The target was the anti-sigma factor antagonist from Syntrophomonadaceae bacterium.

Target sequence: MILEFNSAREILLVRIKGEMDMATAGQIRQSIDNRLQQEKIRYLLLDLSGVTFIDSSGIGVILGRYRNLNRTGGKAAIIKPQVVVKRVLETAGLQKLIPICDNEGECLRLLTGANH

Starting minibinder sequence: SDEDEEEIIRAIALRLARDLLKQIRELRERARRDDDDPSARREEEAALEQLFQMFDWVFGDDAEEERR

Predicted complex (target, then binder):
């Protein structure tokens, strides 16, 4: 399981590779939280294109980061989940809270709401 | 609305908690069959910690109201 971080101007992009499950969820959560504490982040983009499996533990990590950001006026989005992963996210109902996009630009536009 | 979002969050958290509880039961059954597997014990402990976090998300709003 690999995490890559890129940030600019209150936007944090997290690229996740591997599996998001009980064995990895704790480290994923901690690594993202550490980065969010180090920088003022308003928009969290989760690139799941490298994620091959996700379960309830992994969805919990996503939901928790969304809830924390939402309470402080920030927002989160999911980018490019593989078909199987997207199906799991939608079955859990996560798309009702968090936009799922094909690319970064689409999600940034949705999260900022700058273009009516 | 924002109020509807909190209800959606609670519904998702409750579903995740049910799934985590099911996984914990399966881990405990495997640990019994494979005589004291330390890896299964650590996975169970991590899953229990997440389960408690899910319960905090479902019921945590009551705690804030009690702090007054």

Nothing was measured in the lab: every structure and outcome here was a computed prediction.

We began with I9Q, which was predicted to impair binding. In the starting design, I9 sat on the binder's first helix and lay against the target's L63, Y66, R67 and L97. With glutamine there, the complex could not be modelled with confidence. A polar amide was probably a poor match for this largely greasy patch, and the starting design remained the parent.

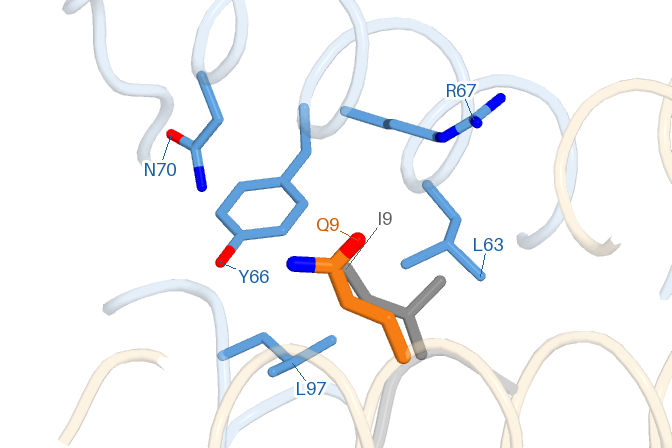
Close-up of I9Q, with the old side chain in gray, the new one in orange and target residues L63, Y66, R67, N70 and L97 in blue. Here and below, any dashes link polar atoms that lie close in one sampled model; the discussion ignores those that don't recur across predictions.

With E49K, on the binder's second helix, predicted binding was stronger. Neither the glutamate nor the lysine touched the target consistently, so direct contacts did not explain the gain. The binder did shift, however: its W57 left the target's G64 and met A25, R29 and S57, while its D19 lost a hydrogen bond to the target's S56. The charge reversal may have acted indirectly, through the binder's placement. This design became the parent.

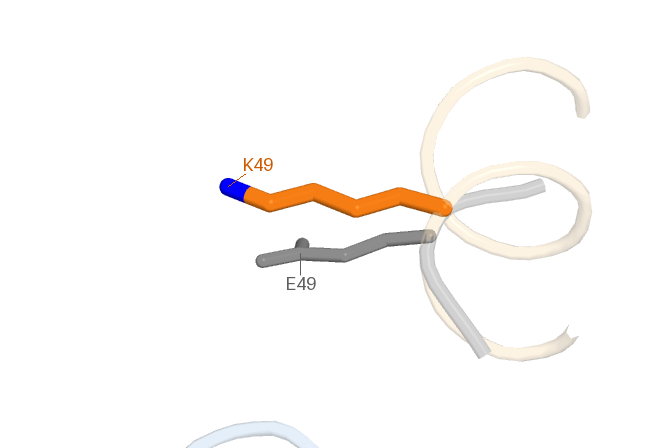
Close-up of E49K, with the old binder laid onto the new pose and no target residue near enough to draw.

Next came V58A, and predicted affinity was far lower. The binder's V58 had rested on the target's G60 and L63, with its backbone hydrogen bonded to R67. The alanine design gave no reliable pose. A glycine leaves room on the face of a helix for a partner's side chain, and alanine was probably too small to fill the space over G60.

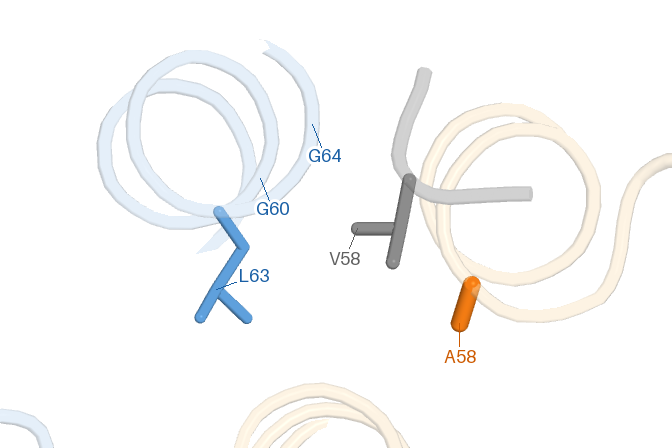
Close-up of V58A, with the variant laid onto the earlier design's pose beside target residues G60, L63 and G64.

The E5I design was predicted to bind better. Near the start of the first helix, E5 had formed hydrogen bonds with the target's Y66 and N70 and touched L97. Isoleucine gave those up and simply lay against Y66 and N70. Exposed hydrogen bonds compete with water, so covering the tyrosine with a nonpolar side chain may have been worth more. E5I joined E49K in the parent.

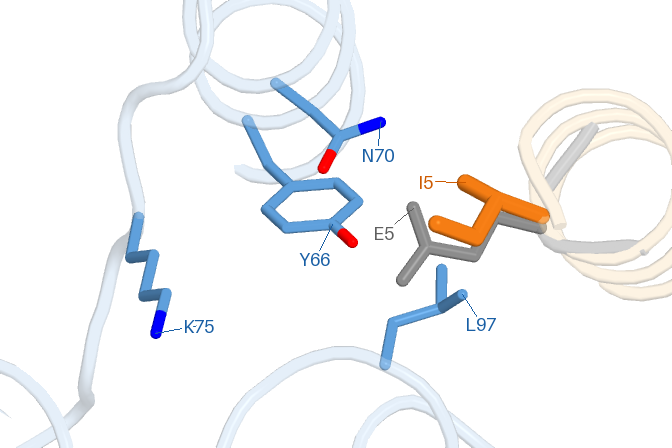
Close-up of E5I with target residues Y66, N70, K75 and L97.

E65D weakened predicted binding. Near the end of the second helix, E65 had made a salt bridge with the target's R71, whereas aspartate had no lasting contact with the target. The binder's E6 also lost its salt bridge to R71. Aspartate carries the same charge on a side chain one carbon shorter, so the likely problem was reach. We kept the glutamate.

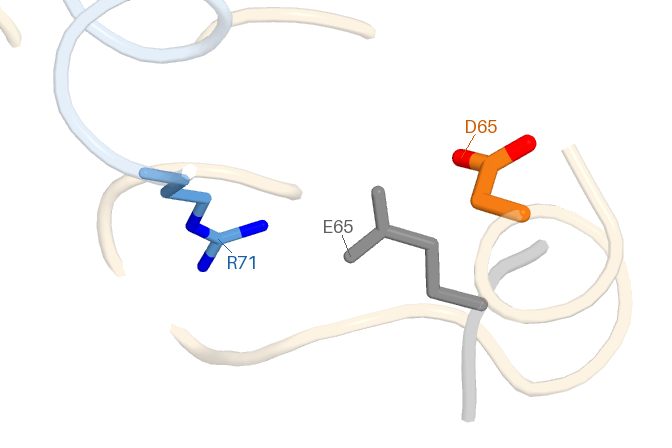
Close-up of E65D with target residue R71.

R15I was predicted to impair binding severely. From the first helix, R15 had lain against the target's A92 and donated hydrogen bonds to the backbone of T91 and A92. Isoleucine only grazed A92, and the binder's Q50 also lost its hydrogen bond to the target's D55. Arginine suits exposed backbone carbonyls at the end of a helix, and that benefit apparently outweighed having the target's positive K96 nearby.

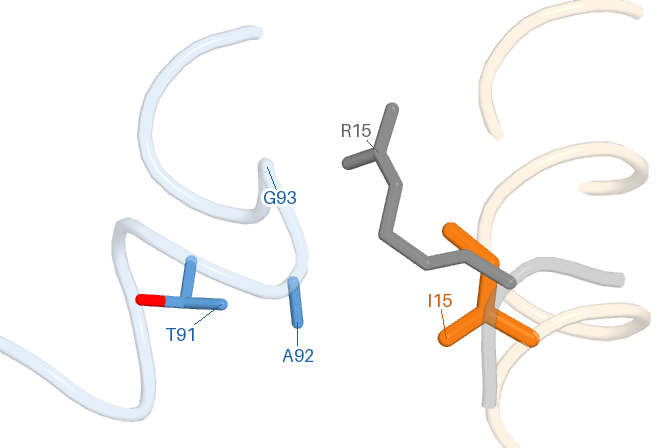
Close-up of R15I with target residues T91, A92 and G93.

K49R left predicted affinity about the same. In this parent, the binder's K49 had come to rest on the target's M22, and arginine did likewise. The backbone hydrogen bond from the binder's V58 to the target's R67 disappeared at no evident cost. The two long, positive side chains seemed interchangeable here, and the parent kept its lysine.

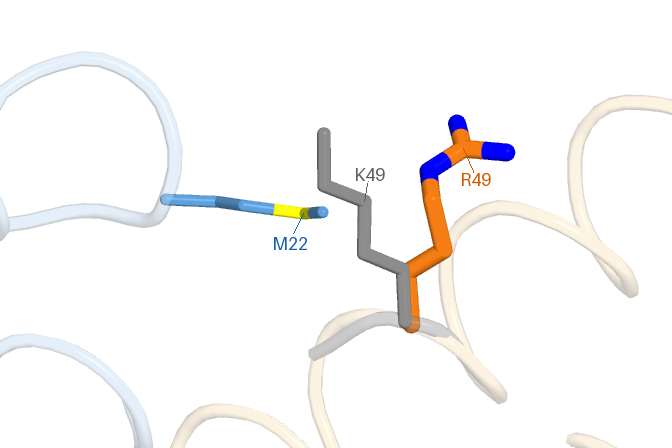
Close-up of K49R with target residue M22.

For R15M, predicted binding was much weaker. Methionine reached the target's A92 and lay against it, but could not replace the arginine's hydrogen bonds to the backbone of T91 and A92. The binder's I12 also slipped away from the target's A92 and G93. Together with the isoleucine design, this suggested that nonpolar contact was not enough at position 15, and that arginine's polar tip mattered.

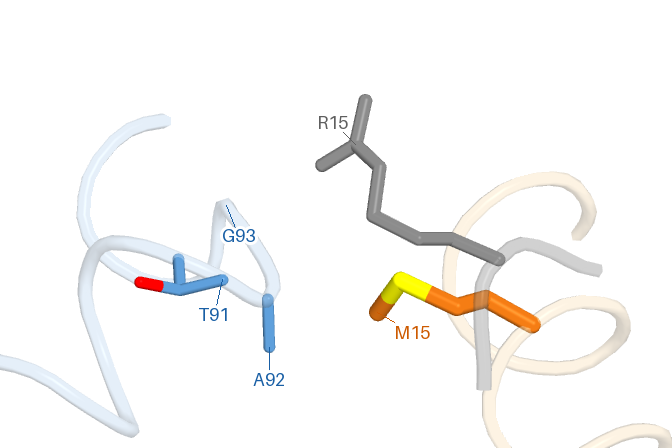
Close-up of R15M with target residues T91, A92 and G93.

The K49W design was predicted to bind worse. Where the lysine had touched the target's M22, tryptophan lay against R29, and the binder moved. On its first helix, I12 and R15 stopped packing against the target's A92, although D19 regained its hydrogen bond to S56. The bulky, uncharged ring found a contact of its own, but seemingly in a less favorable placement overall.

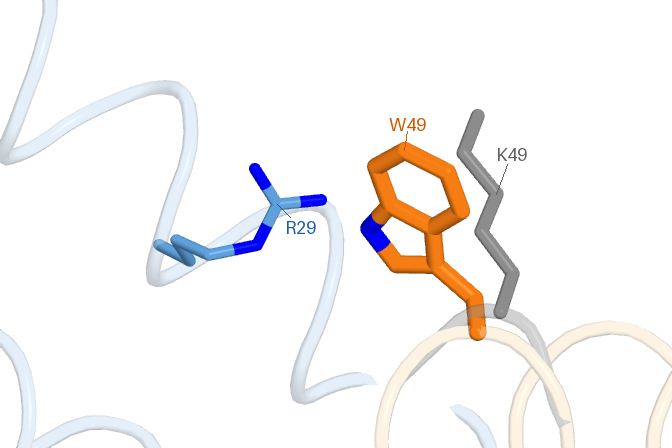
Close-up of K49W, with the old binder laid onto the new pose beside target residue R29.

F59D brought a large drop in predicted affinity. On the second helix, F59 had lain against the target's R67. An aspartate might seem a natural partner for arginine, yet it made no persistent contact with the target, and the binder's E6 stopped packing on R67 too. The aromatic ring probably offered the arginine a broad surface, and may also have helped hold the binder's helices together.

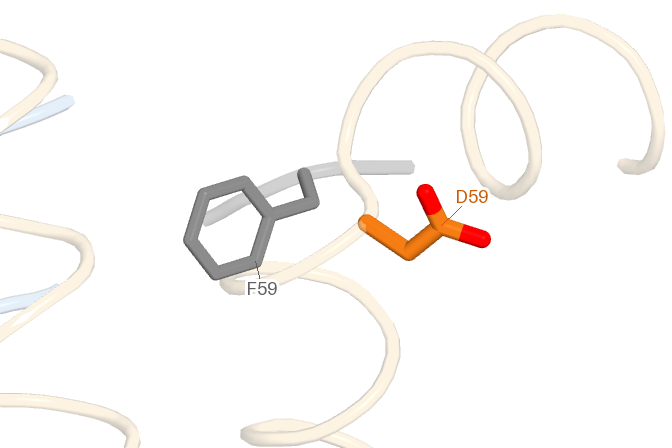
Close-up of F59D, with the old binder laid onto the new pose and no target residue within drawing range.

With Q50E, predicted binding was weaker. The binder's Q50 had made hydrogen bonds to the target's D55, S56 and S57. Glutamate left that cluster for A25 and the backbone of G26, and the pose changed. Although similar in shape to glutamine, it lacks the amide's hydrogen bond donor and carries a negative charge, so it was plausibly repelled by D55.

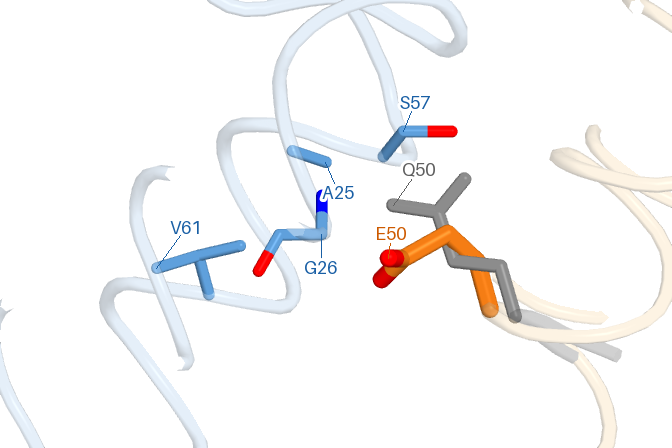
Close-up of Q50E, with the old binder laid onto the new pose beside target residues A25, G26, S57 and V61.

I12M was predicted to impair binding greatly. The binder's I12 had nestled among the target's L63, A92, G93, L94 and L97, and with methionine no trustworthy pose emerged. Both side chains are hydrophobic, so the result pointed to shape. This hollow seemed to suit compact, branched isoleucine much more than a longer, flexible chain.

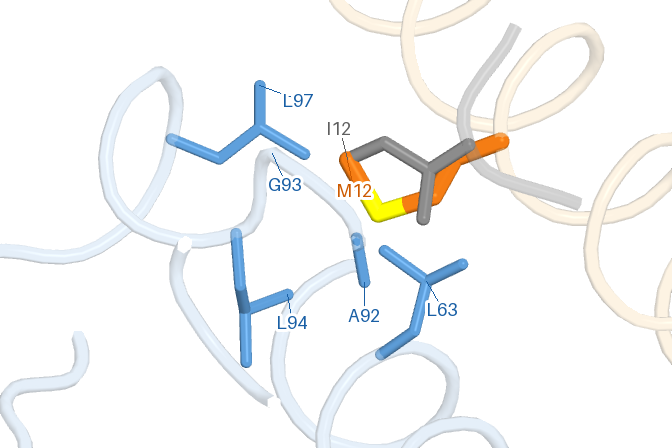
Close-up of I12M with target residues L63, A92, G93, L94 and L97.

Predicted affinity was lower for Q50H. Histidine stayed at the glutamine's site, hydrogen bonding to the target's S56 and S57 and touching M22 and D55. What it gave up was the hydrogen bond to D55. Since the glutamate design had also lost that bond, a well-placed donor for D55 was a reasonable explanation for the preference for glutamine.

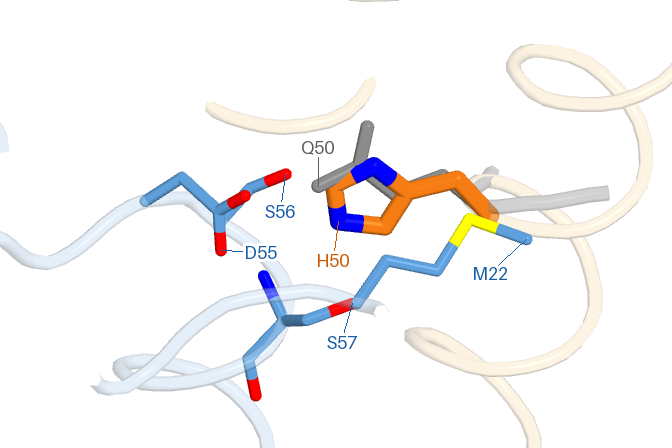
Close-up of Q50H with target residues M22, D55, S56 and S57.

The L16Q design was predicted to bind far worse. On the first helix, L16 had covered the target's S56 and I59, and the glutamine version could not be placed confidently on the target. As at position 9, an amide had replaced a hydrocarbon side chain in the contact surface. Burying it against I59 was probably too costly.

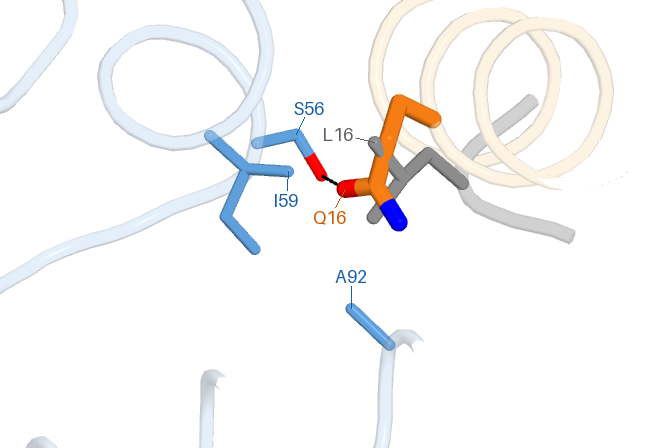
Close-up of L16Q with target residues S56, I59 and A92.

K49S was predicted to impair binding. Serine still touched the target's M22, and the binder's Q53 even gained a hydrogen bond to the target's S57, so the contacts offered little explanation. Across this position, lysine and arginine had fared better than glutamate, tryptophan or serine. That suggested a preference for a long, positive side chain, although no salt bridge to the target accounted for it.

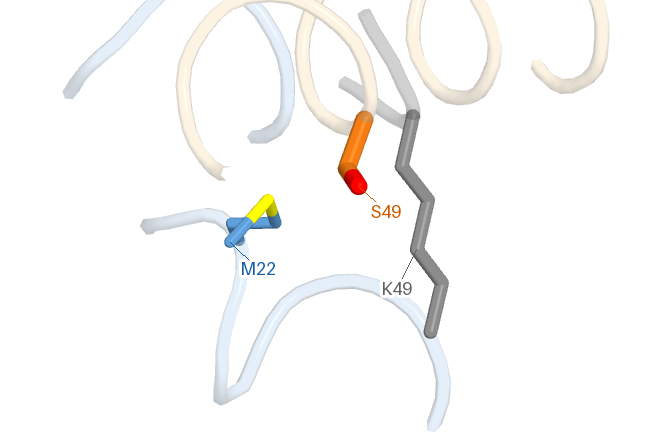
Close-up of K49S with target residue M22.

For E6K, predicted binding was weaker. On the first helix, E6 had lain against the target's R67 and formed salt bridges with R67 and R71. Lysine held no regular contact with the target, and the binder shifted, taking its I12 off the target's A92. The simplest reading was that a positive charge facing these arginines had turned attraction into repulsion.

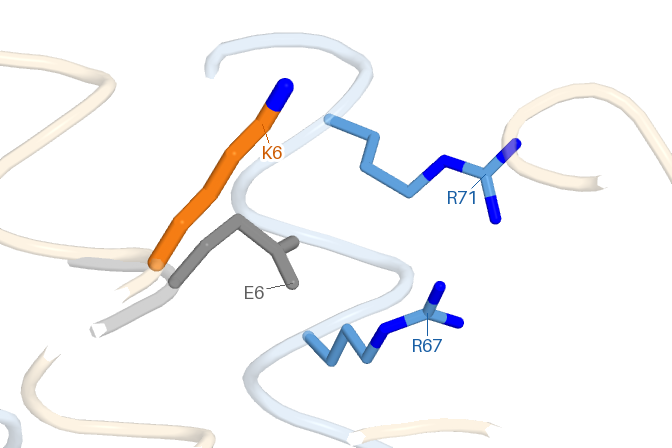
Close-up of E6K with target residues R67 and R71.

D62E made no real difference to predicted binding. On the second helix, D62 had formed salt bridges with the target's R67 and R71, while glutamate paired with R67 alone. Unlike position 65, this position tolerated either length of acid, perhaps because both could reach R67. The parent stayed as it was.

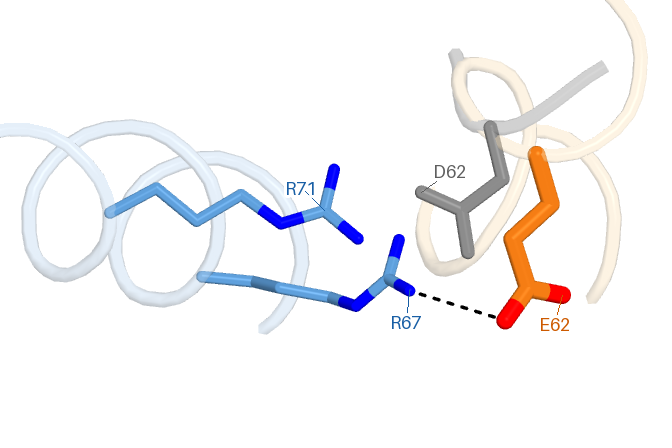
Close-up of D62E with target residues R67 and R71.

W57E was predicted to improve binding. The binder's W57 had spread over the target's A25, G26, R29, S57 and V61, with a backbone hydrogen bond to R65. Glutamate still lay against R29 and V61, also touched G60, and formed salt bridges with R29 and R65. Nearby, the binder's Q53 gained hydrogen bonds to the target's S57 and the backbone of M22, while K49 left M22. Matching the arginines' charge apparently counted for more than the large ring, and the substitution was kept.

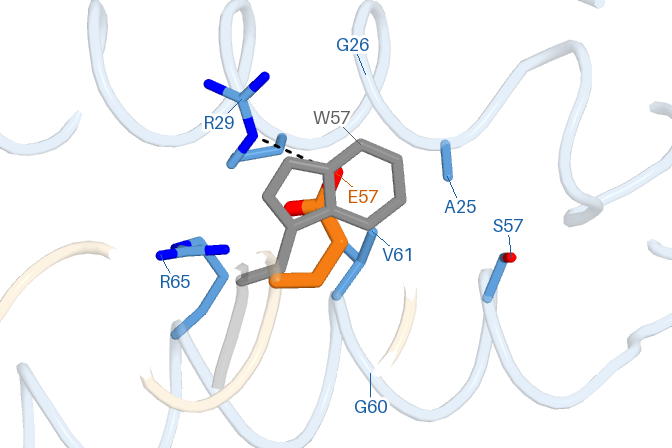
Close-up of W57E with target residues A25, G26, R29, S57, G60, V61 and R65.

That made E5I/E49K/W57E the best design overall, and it was predicted to bind far better than the starting minibinder, with a confidently modelled interface.

Final sequence: SDEDIEEIIRAIALRLARDLLKQIRELRERARRDDDDPSARREEEAALKQLFQMFDEVFGDDAEEERR

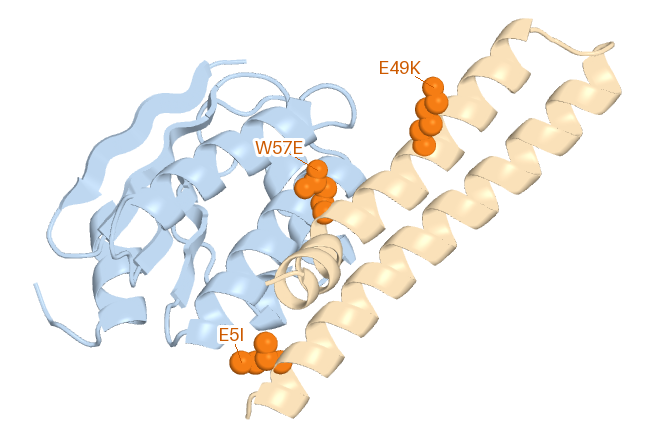
The whole final complex, with the target in pale blue, the binder in pale orange and the side chains that differ from the start as orange spheres.

So what did this target want from a binder? The predictions favored a closely fitted hydrophobic core, with binder residues I9, I12, L16 and V58 covering the target's I59, G60, L63, Y66, L94 and L97, and I5 extending the cover along Y66. Around that core, they favored acids facing the target's arginines: E6 and an acid at position 62 toward the R67 and R71 patch, and E57 toward R29 and R65. Glutamate was preferred to aspartate at binder position 65, although its salt bridge was not seen in the final model. They also favored the binder's aromatic F59 against R67, its R15 beside A92, and its Q50 at D55 and S56. Lysine or arginine suited position 49, for reasons the contacts left open.

The things to avoid, by the same predictions, were polar side chains at binder positions 9 and 16, a smaller one at 58, and a change of shape at 12. Nonpolar replacements for R15 were also disfavored, as were a positive charge at position 6 and a negative one at 49, 50 or 59.